User: The target is a spore coat protein U/FanG domain-containing protein from Pseudomonadota: MQATRNQKLLKILGLWPVLLYAAGLSLPVYAATSASDMAVTANVNASCTMSVTNLDFGFYDPIVANATQDLTASATVSTNCTLGAIANVKMGNGLHATFSTGRSRMAFSRDYSRHMSNVGSDSKLKYELYTNEGHTDVWTQIGGRSVVGTGTSDDLTVYGKVFQNQQVAAAGSYNDTVTVTVLF
The starting design is a 66-residue minibinder: MKVKIYPRRELSEKQKKILESMTLEEFDEFVSLVSKELPEFSDEEMNLFGSMYDYYMEQEEKRRKQ

Structure prediction before any mutation:
């Protein structure tokens, strides 16, 4: 009637259920889960901002300095368009454009000549606006200039020219207003 | 200078098909007519003709690259 101390301790402590528990219960404790997907969506629309500097040619001297030499100046068009947006910047003809028949390799822009008007008279100064430093490619109302948005400010130079030899230009102040439009 | 900013007009499918059917010469003649009659575009004119031009030239670019 005398179990050894070790056998009594094993029976009293009941380690068999603990051993089976350690081997098995960690797996059965996984609860079933229920999951559903929620669609989360957003759209990024193309958007642009634009600013322009004024173009100031300064002093035009039809008699001396600009008798045989064009007067040039530049302005800046700054666009900020959504990354990858394809925008086009259109350069208006101004308030005093005249239709001029010319030989155009591309009809899209060469039929009009831009003018500034004298404040005090009907006198005009013929000028143009170009996309390039060479002053060969007129920046036009319909053809415009393409820009791909970078998500940051992008600068485009407007290359302006007042043509030489406009000796009939009356003294005074000359101006024009050009509407610059970005389509995106 | 004056600044205007707006999205291109959504063209109708009929307008798109008409533009897609035009040769470069036909489109050039159309542009010349519009430019002669409209030395400075109003907002409505720019929205329409600017969008039509950009659409045509996009399609022309795609054809040239194929």
């Amino acid at each position: 009637m005398q179990a050894t101390r070790n056998q009594k301790l094993l029976k009293i402590l009941g380690l068999w259920p603990v051993l089976l528990y350690a081997a098995g219960l960690s797996l059965p404790v996984y609860a079933a889960t229920s999951a559903s997907d929620m669609a989360v969506t957003a759209n990024v629309n193309a958007s642009c901002t634009m600013s322009v500097t004024n173009l100031d040619f300064g002093f035009y001297d039809p008699i001396v300095a600009n008798a045989t030499q064009d007067l040039t100046a530049s302005a800046t068009v700054s666009t900020n368009c959504t990354l990858g947006a394809i925008a086009n910047v259109k350069m208006g003809n101004g308030l005093h454009a005249t239709f001029s028949t010319g030989r155009s390799r591309m009809a899209f822009s060469r039929d009009y000549s831009r003018h500034m008007s004298n404040v005090g008279s009907d006198s005009k100064l013929k000028y143009e606006l170009y996309t390039n430093e060479g002053h060969t490619d007129v920046w036009t109302q319909i053809g415009g200039r393409s820009v791909v948005g970078t998500g940051t400010s992008d600068d485009l130079t407007v290359y302006g020219k007042v043509f030489q030899n406009q000796q009939v230009a009356a003294a005074g102040s000359y101006n024009d207003t050009v509407t610059v439009t970005v389509l995106f | 200078m004056k600044v205007k900013i707006y999205p291109r007009r959504e063209l109708s499918e009929k307008q798109k098909k008409i533009l897609e059917s035009m040769t470069l010469e036909e489109f050039d003649e159309f542009v010349s007519l519009v430019s002669k009659e409209l030395p400075e575009f109003s907002d409505e004119e720019m929205n329409l003709f600017g969008s039509m031009y950009d659409y045509y030239m996009e399609q022309e670019e795609k054809r040239r690259k194929q």
Where does it sit?

Advisor: All structures and binding effects here are model predictions, not experimental findings. The binder's first strand pairs through backbone hydrogen bonds with target Val178 to Phe184. On one face, binder Met1, Val3, Ile5 and Pro7 meet a largely hydrophobic strip that includes target Met50, Val52, Val182 and Phe184. On the other, binder Lys2, Lys4 and Tyr6 lie against target Thr177, Thr179, Thr181 and Leu183. Two binder helices cover target Lys90 and the loops bearing Phe108, Tyr112 and Ile142. Each trial is compared with the parent, the best design so far.

User: Trial 1 is D28T+E40Q. Asp28 rests on target Ala107, and Glu40 hydrogen-bonds to the backbone of target Asn93. What happens?

Advisor: Predicted binding is reduced. Thr28 touches target Met106 instead, Gln40 has no steady contact, and binder Pro39 and Phe41 each lose a backbone hydrogen bond. That region may loosen, though either substitution could be responsible.

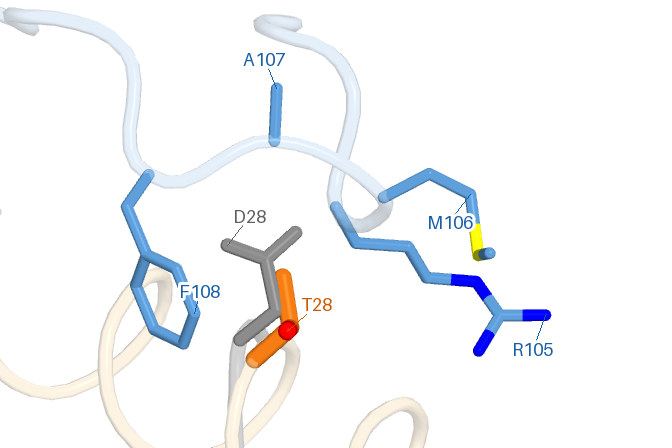
D28T near target Met106 and Ala107, with the old side chain gray, the new one orange and target residues blue. In every panel, a dashed line is a polar contact in that particular model; a bond that most other predictions lack is treated as absent in the text.

User: What about K4Y+G50S? Lys4 lies against target Thr179 and Thr181, while Gly50 grazes target Lys90 and Leu183.

Advisor: This variant is predicted to bind much worse, and it has no reliable placement on the target. A bulky ring may fit poorly over the threonines, but the serine's share is unknown.

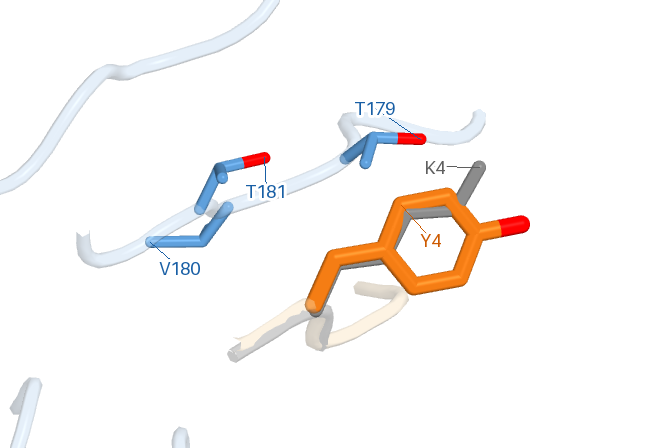
K4Y beside target Thr179, Val180 and Thr181.

User: Next is I5M+L38W. Ile5 contacts target Cys48, Thr49, Met50, Val182 and Phe184, and Leu38 brushes target Gln141.

Advisor: The calculation strongly disfavors it. Met5 keeps the same partners and Trp38 only skims target Tyr112 and Gln141, so the contacts do not explain the drop. Flexible methionine may brace the strand less well than beta-branched isoleucine.

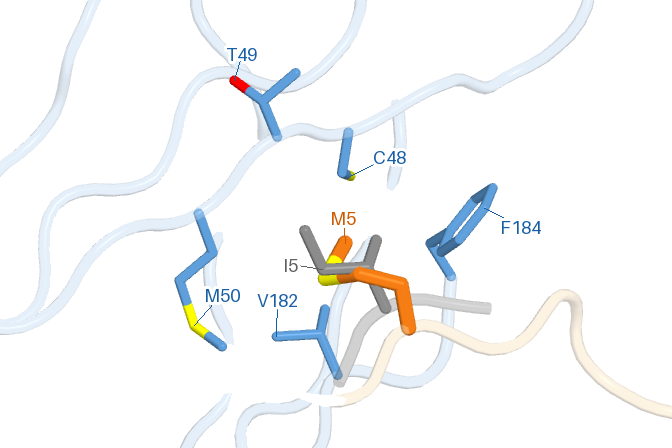
I5M among target Cys48, Met50, Val182 and Phe184.

User: How does V3R+R8F fare? Val3 sits on target Met50 and Val52. Arg8 lies against target Leu183 and Phe184 and hydrogen-bonds to the backbones of target Ile86 and Phe184.

Advisor: Predicted affinity decreases sharply, and the binder's position becomes uncertain. Arg3 would bring charge into the hydrophobic strip, and the Phe8 side chain cannot donate a hydrogen bond. Either could be costly.

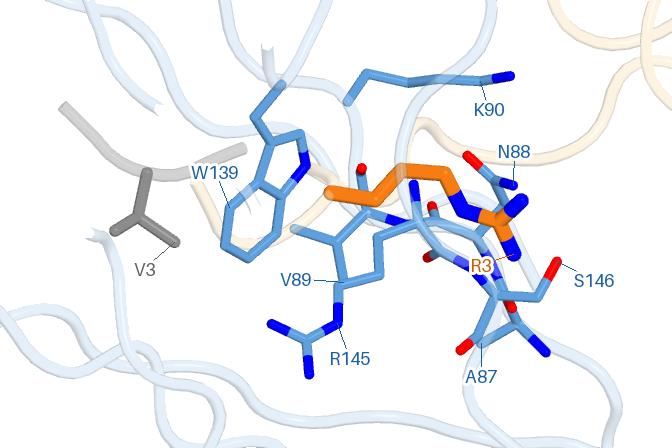
V3R, with the variant overlaid on the parent's pose, near target Asn88, Lys90 and Arg145.

User: And R8F+D54W? Arg8 has those same contacts, and Asp54 touches target Asn88 and forms a salt bridge with target Lys90.

Advisor: It is a far poorer predicted binder, with no dependable docked arrangement. Both substitutions trade a charged side chain for an aromatic one, which probably sacrifices polar anchors.

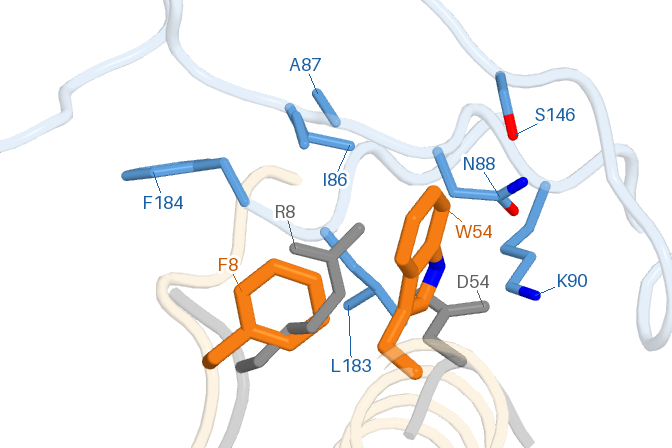
R8F+D54W near target Ile86, Asn88, Lys90 and Phe184.

User: Trial 6 is F41T+Y53R. Phe41 contacts target Gln141 and Ile142, with a backbone hydrogen bond to the former. Tyr53 covers target Phe108, Ile142 and Gly143.

Advisor: Predicted binding is greatly reduced, and no convincing complex emerges. Losing both rings plausibly strips the nonpolar cover from target Ile142, and may also weaken the binder's own fold.

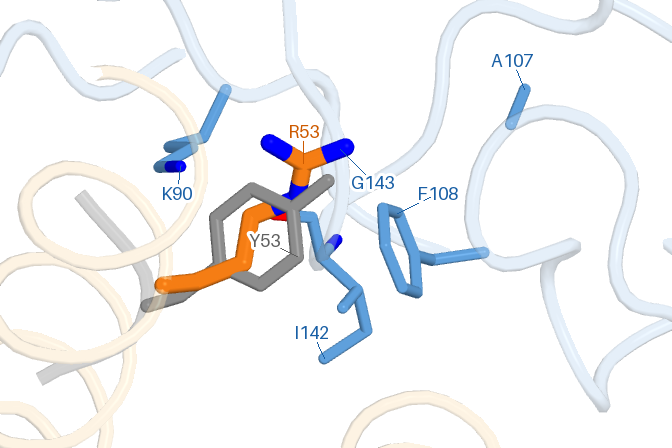
Y53R beside target Phe108, Ile142 and Gly143.

User: What does V3I+E44D do? Val3 rests on target Met50 and Val52, and Glu44 makes no lasting contact.

Advisor: Predicted binding is improved, so this becomes the parent. Ile3 keeps both partners and also reaches target Ser51, while Asp44 stays off the interface. The extra carbon probably fills the strip better while preserving beta-branching, although I3's effect is not isolated. The gain comes even though binder Pro39 and Glu40 lose their hydrogen bonds to target Asn93, suggesting those are dispensable.

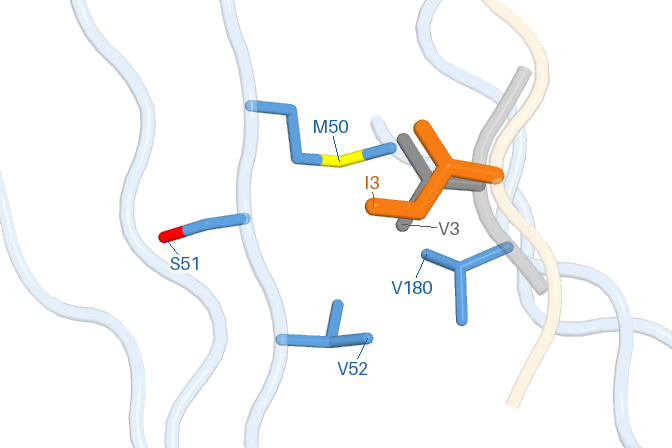
V3I against target Met50, Ser51 and Val52.

User: Now I5E+L24I. Ile5 lies in the hydrophobic strip, and Leu24 touches target Phe108.

Advisor: The variant is predicted to bind far worse and cannot be placed with confidence. Burying a carboxylate beside target Val182 and Phe184 is a likely cost, though Ile24 may contribute.

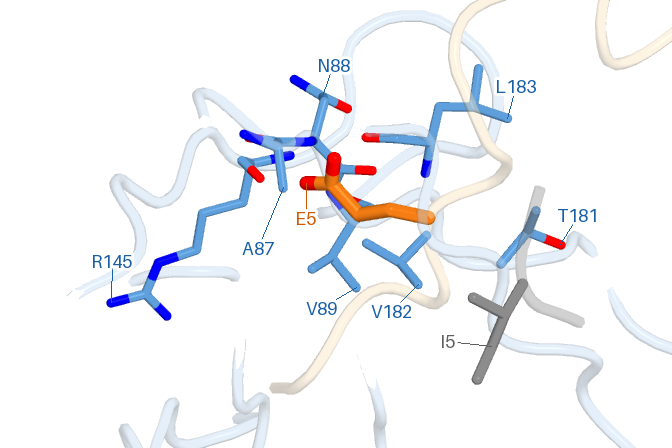
I5E, with the variant overlaid on the parent's pose, near target Thr181, Val182 and Leu183.

User: What of I5L+F27Y? Ile5 spans the strip from target Cys48 to Phe184, and Phe27 is a neighbor of target Phe108.

Advisor: Predicted affinity decreases steeply. Leu5 loses target Met50 and Phe184, while Tyr27 stays on Phe108. Leucine branches farther from the backbone than isoleucine and may suit this strand position less well.

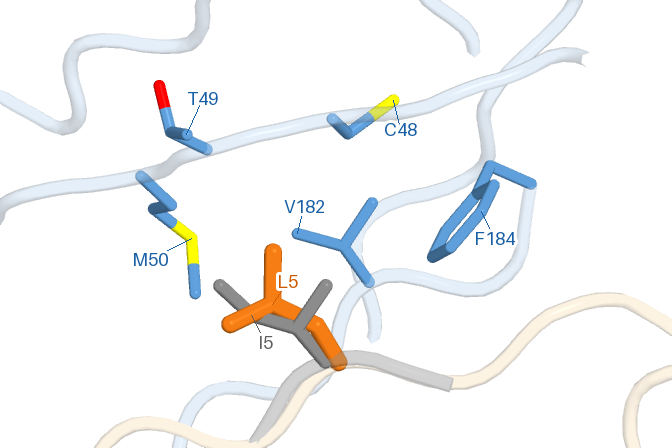
I5L with target Cys48, Met50, Val182 and Phe184.

User: Trial 10 is K4I+S51T. Lys4 lies across target Thr179 and Thr181, and binder Ser51 just reaches target Leu183.

Advisor: It is disfavored by the calculation. Both new residues keep the old contacts, and binder Lys2 slips off target Thr177. Lysine may suit this polar face better, but the contacts give little explanation.

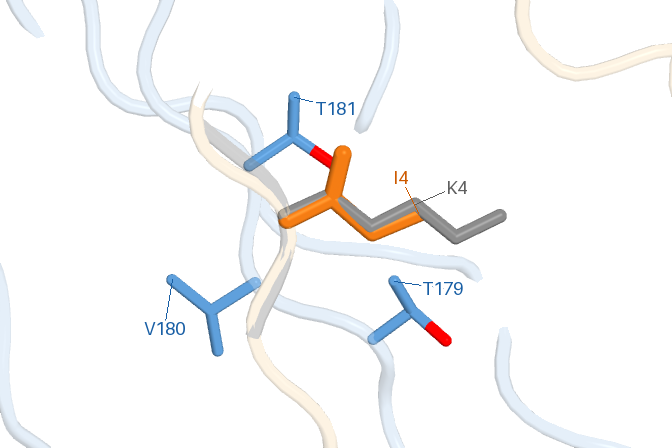
K4I beside target Thr179 and Thr181.

User: And K2N+K4Q? Between them, the two lysines cover target Thr177, Thr179 and Thr181.

Advisor: This is a poorer predicted binder. The backbone pairing holds and Gln4 adds a hydrogen bond to target Thr181, but Asn2 does not reach target Thr177. The lysines' length or charge may matter more than the added bond.

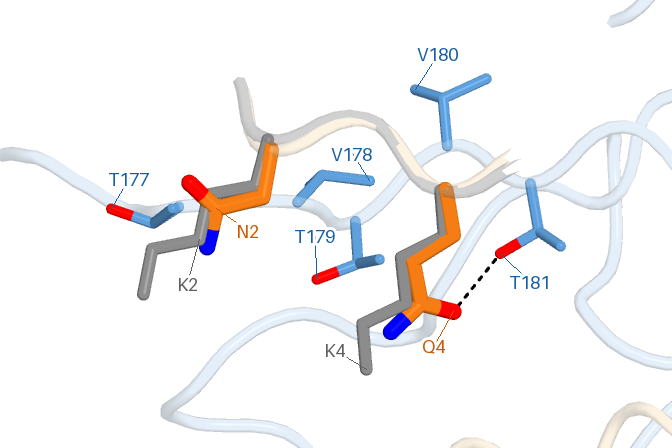
K2N+K4Q along target Thr177, Thr179 and Thr181.

User: How about K4L+D28S? Lys4 meets the same two threonines. In this parent, Asp28 touches target Phe108 and forms a salt bridge with target Arg105.

Advisor: Predicted binding is reduced. Leu4 keeps its partners, but Ser28 loses the salt bridge and only grazes Phe108. Binder Lys2, Tyr6 and Lys36 also shed contacts, while Pro39 and Glu40 gain some. Removing either charge could account for the result.

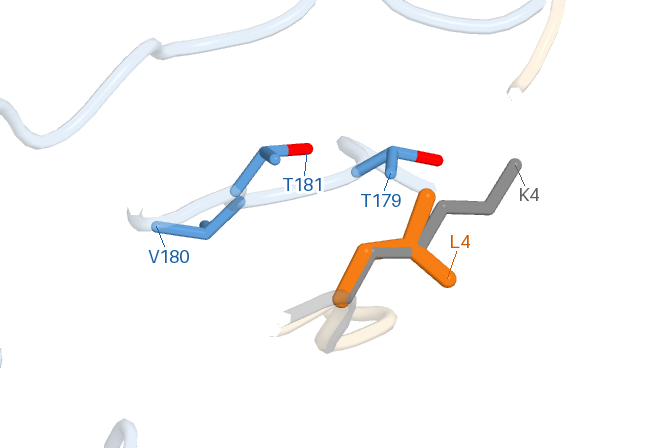
K4L beside target Thr179 and Thr181.

User: Next comes I5L+S51A. Ile5 sits in the strip, and binder Ser51 is at the edge of target Leu183.

Advisor: The calculation disfavors it heavily. Leu5 again loses target Met50 and Phe184, while Ala51 keeps the same faint contact. That points toward the leucine.

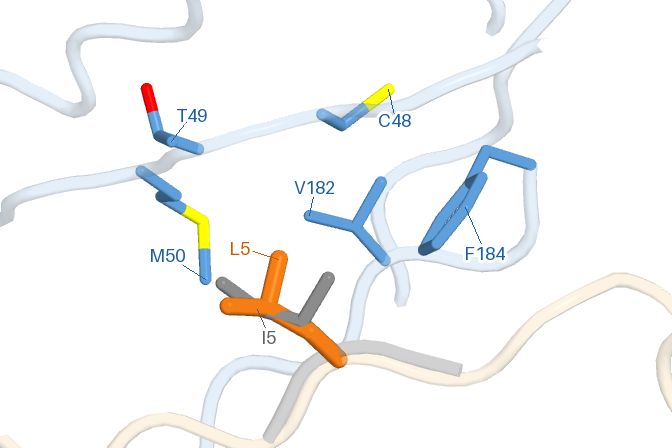
I5L among target Thr49, Met50, Val182 and Phe184.

User: What happens with K2L+I5L? Lys2 rests on target Thr177 and Thr179, and Ile5 has its usual partners.

Advisor: It is predicted to bind much worse. Leu2 preserves the old contacts, but Leu5 retains only target Met50 and Val182. Large losses with three different companions suggest that position 5 needs isoleucine's shape as well as its hydrophobicity.

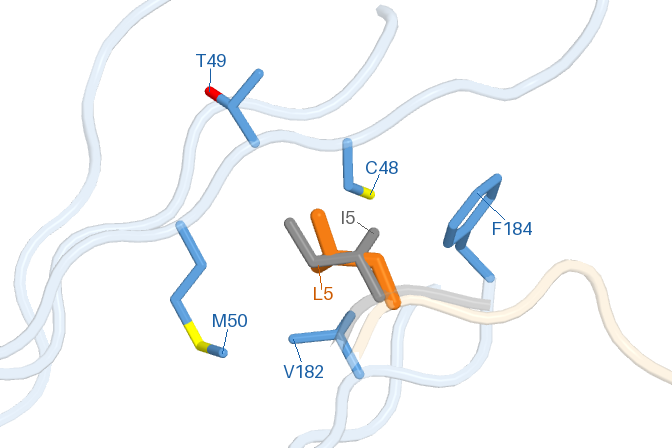
I5L near target Met50, Val182 and Phe184.

User: Trial 15 is Y6F+S51T. Tyr6 lies on target Thr181 and Leu183, and binder Ser51 brushes that same leucine.

Advisor: Predicted affinity increases, and both substitutions pass into the new parent. Their contacts stay the same, while binder Asn47 now touches target Leu183. Dropping the hydroxyl may suit these nonpolar surroundings, though the credit cannot be divided. S51T is evidently tolerated here, which casts suspicion on K4I in trial 10.

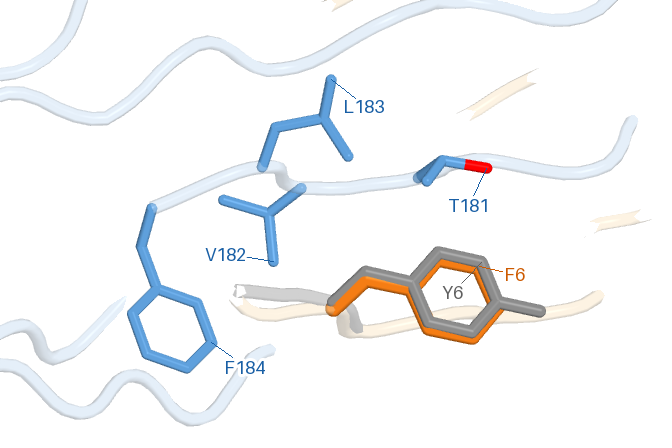
Y6F against target Thr181 and Leu183.

User: What about K4H+P7E? Lys4 is on the threonine face, and Pro7 rests against target Phe184.

Advisor: Predicted binding is sharply reduced, with no trustworthy placement. Histidine lacks lysine's reach and most of its charge, and glutamate may be a poor neighbor for the aromatic ring. Either might unsettle the strand.

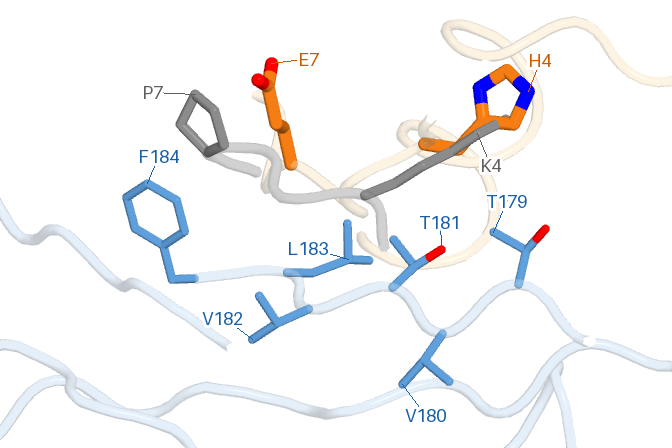
K4H+P7E, with the variant overlaid on the parent's pose, along target Thr179 to Phe184.

User: And P7K+G50L? Pro7 touches target Phe184, and Gly50 has only glancing contact with target Lys90 and Leu183.

Advisor: The pair is favored by the calculation and is carried forward. Lys7 stays on Phe184, Leu50 settles against Lys90, and binder Arg8 gains a hydrogen bond to the Leu183 backbone. Binder Ile5 loses target Cys48 and Thr49, and binder Asn47 leaves Leu183. Leucine probably fills a gap and steadies the helix, while lysine may ease the end of the strand, but neither is tested alone.

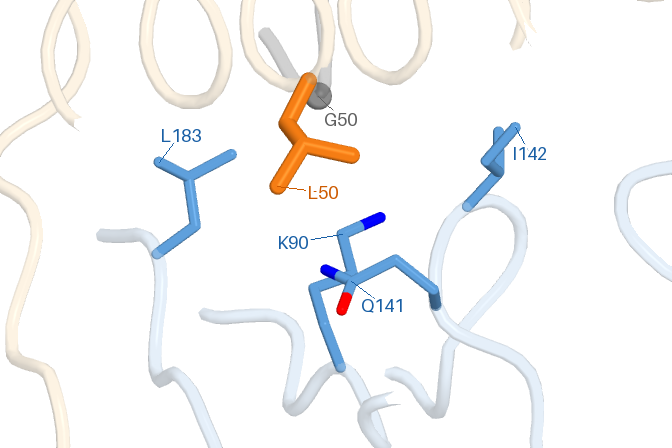
G50L near target Lys90, Ile142 and Leu183.

User: Which design is best overall?

Advisor: The one from trial 17, which carries V3I+Y6F+P7K+E44D+G50L+S51T. It has a confidently modelled interface and is a far better predicted binder than the start.

Its sequence is: MKIKIFKRRELSEKQKKILESMTLEEFDEFVSLVSKELPEFSDDEMNLFLTMYDYYMEQEEKRRKQ

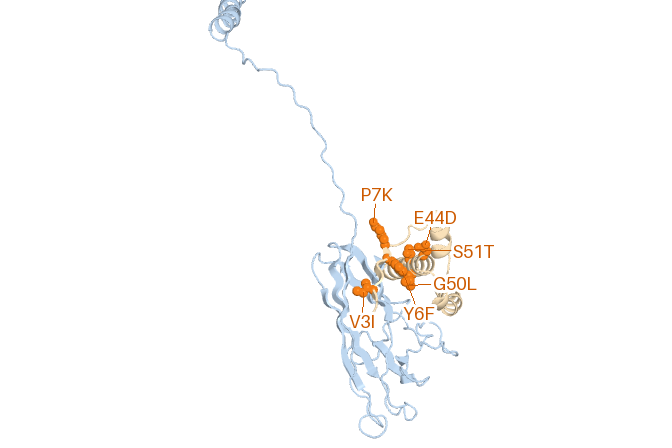
The final complex, with the target pale blue, the binder pale orange and side chains that differ from the start as orange spheres.

User: What does this target want from a binder?

Advisor: The predictions favor a strand paired with target Val178 to Phe184, with beta-branched hydrophobic residues facing the strip: binder Ile3 on target Met50 and Val52, and binder Ile5 on target Val182 and Phe184. On the opposite face they favor lysines at binder positions 2 and 4 over the threonines, and Phe6 over target Leu183. Binder Lys7 fits beside target Phe184, and Arg8 ties the strand's end to the target backbone.

From the helices, the favored design places Tyr53 over target Phe108 and Ile142, with nonpolar Leu50 and acidic Asp54 at target Lys90.

The predictions argue against charge at binder positions 3 and 5, leucine or methionine at 5, replacing Lys4, and swapping Arg8 or Asp54 for an aromatic residue. Because every substitution comes paired with another, these preferences are inferences, firmest for keeping Ile5 and Lys4.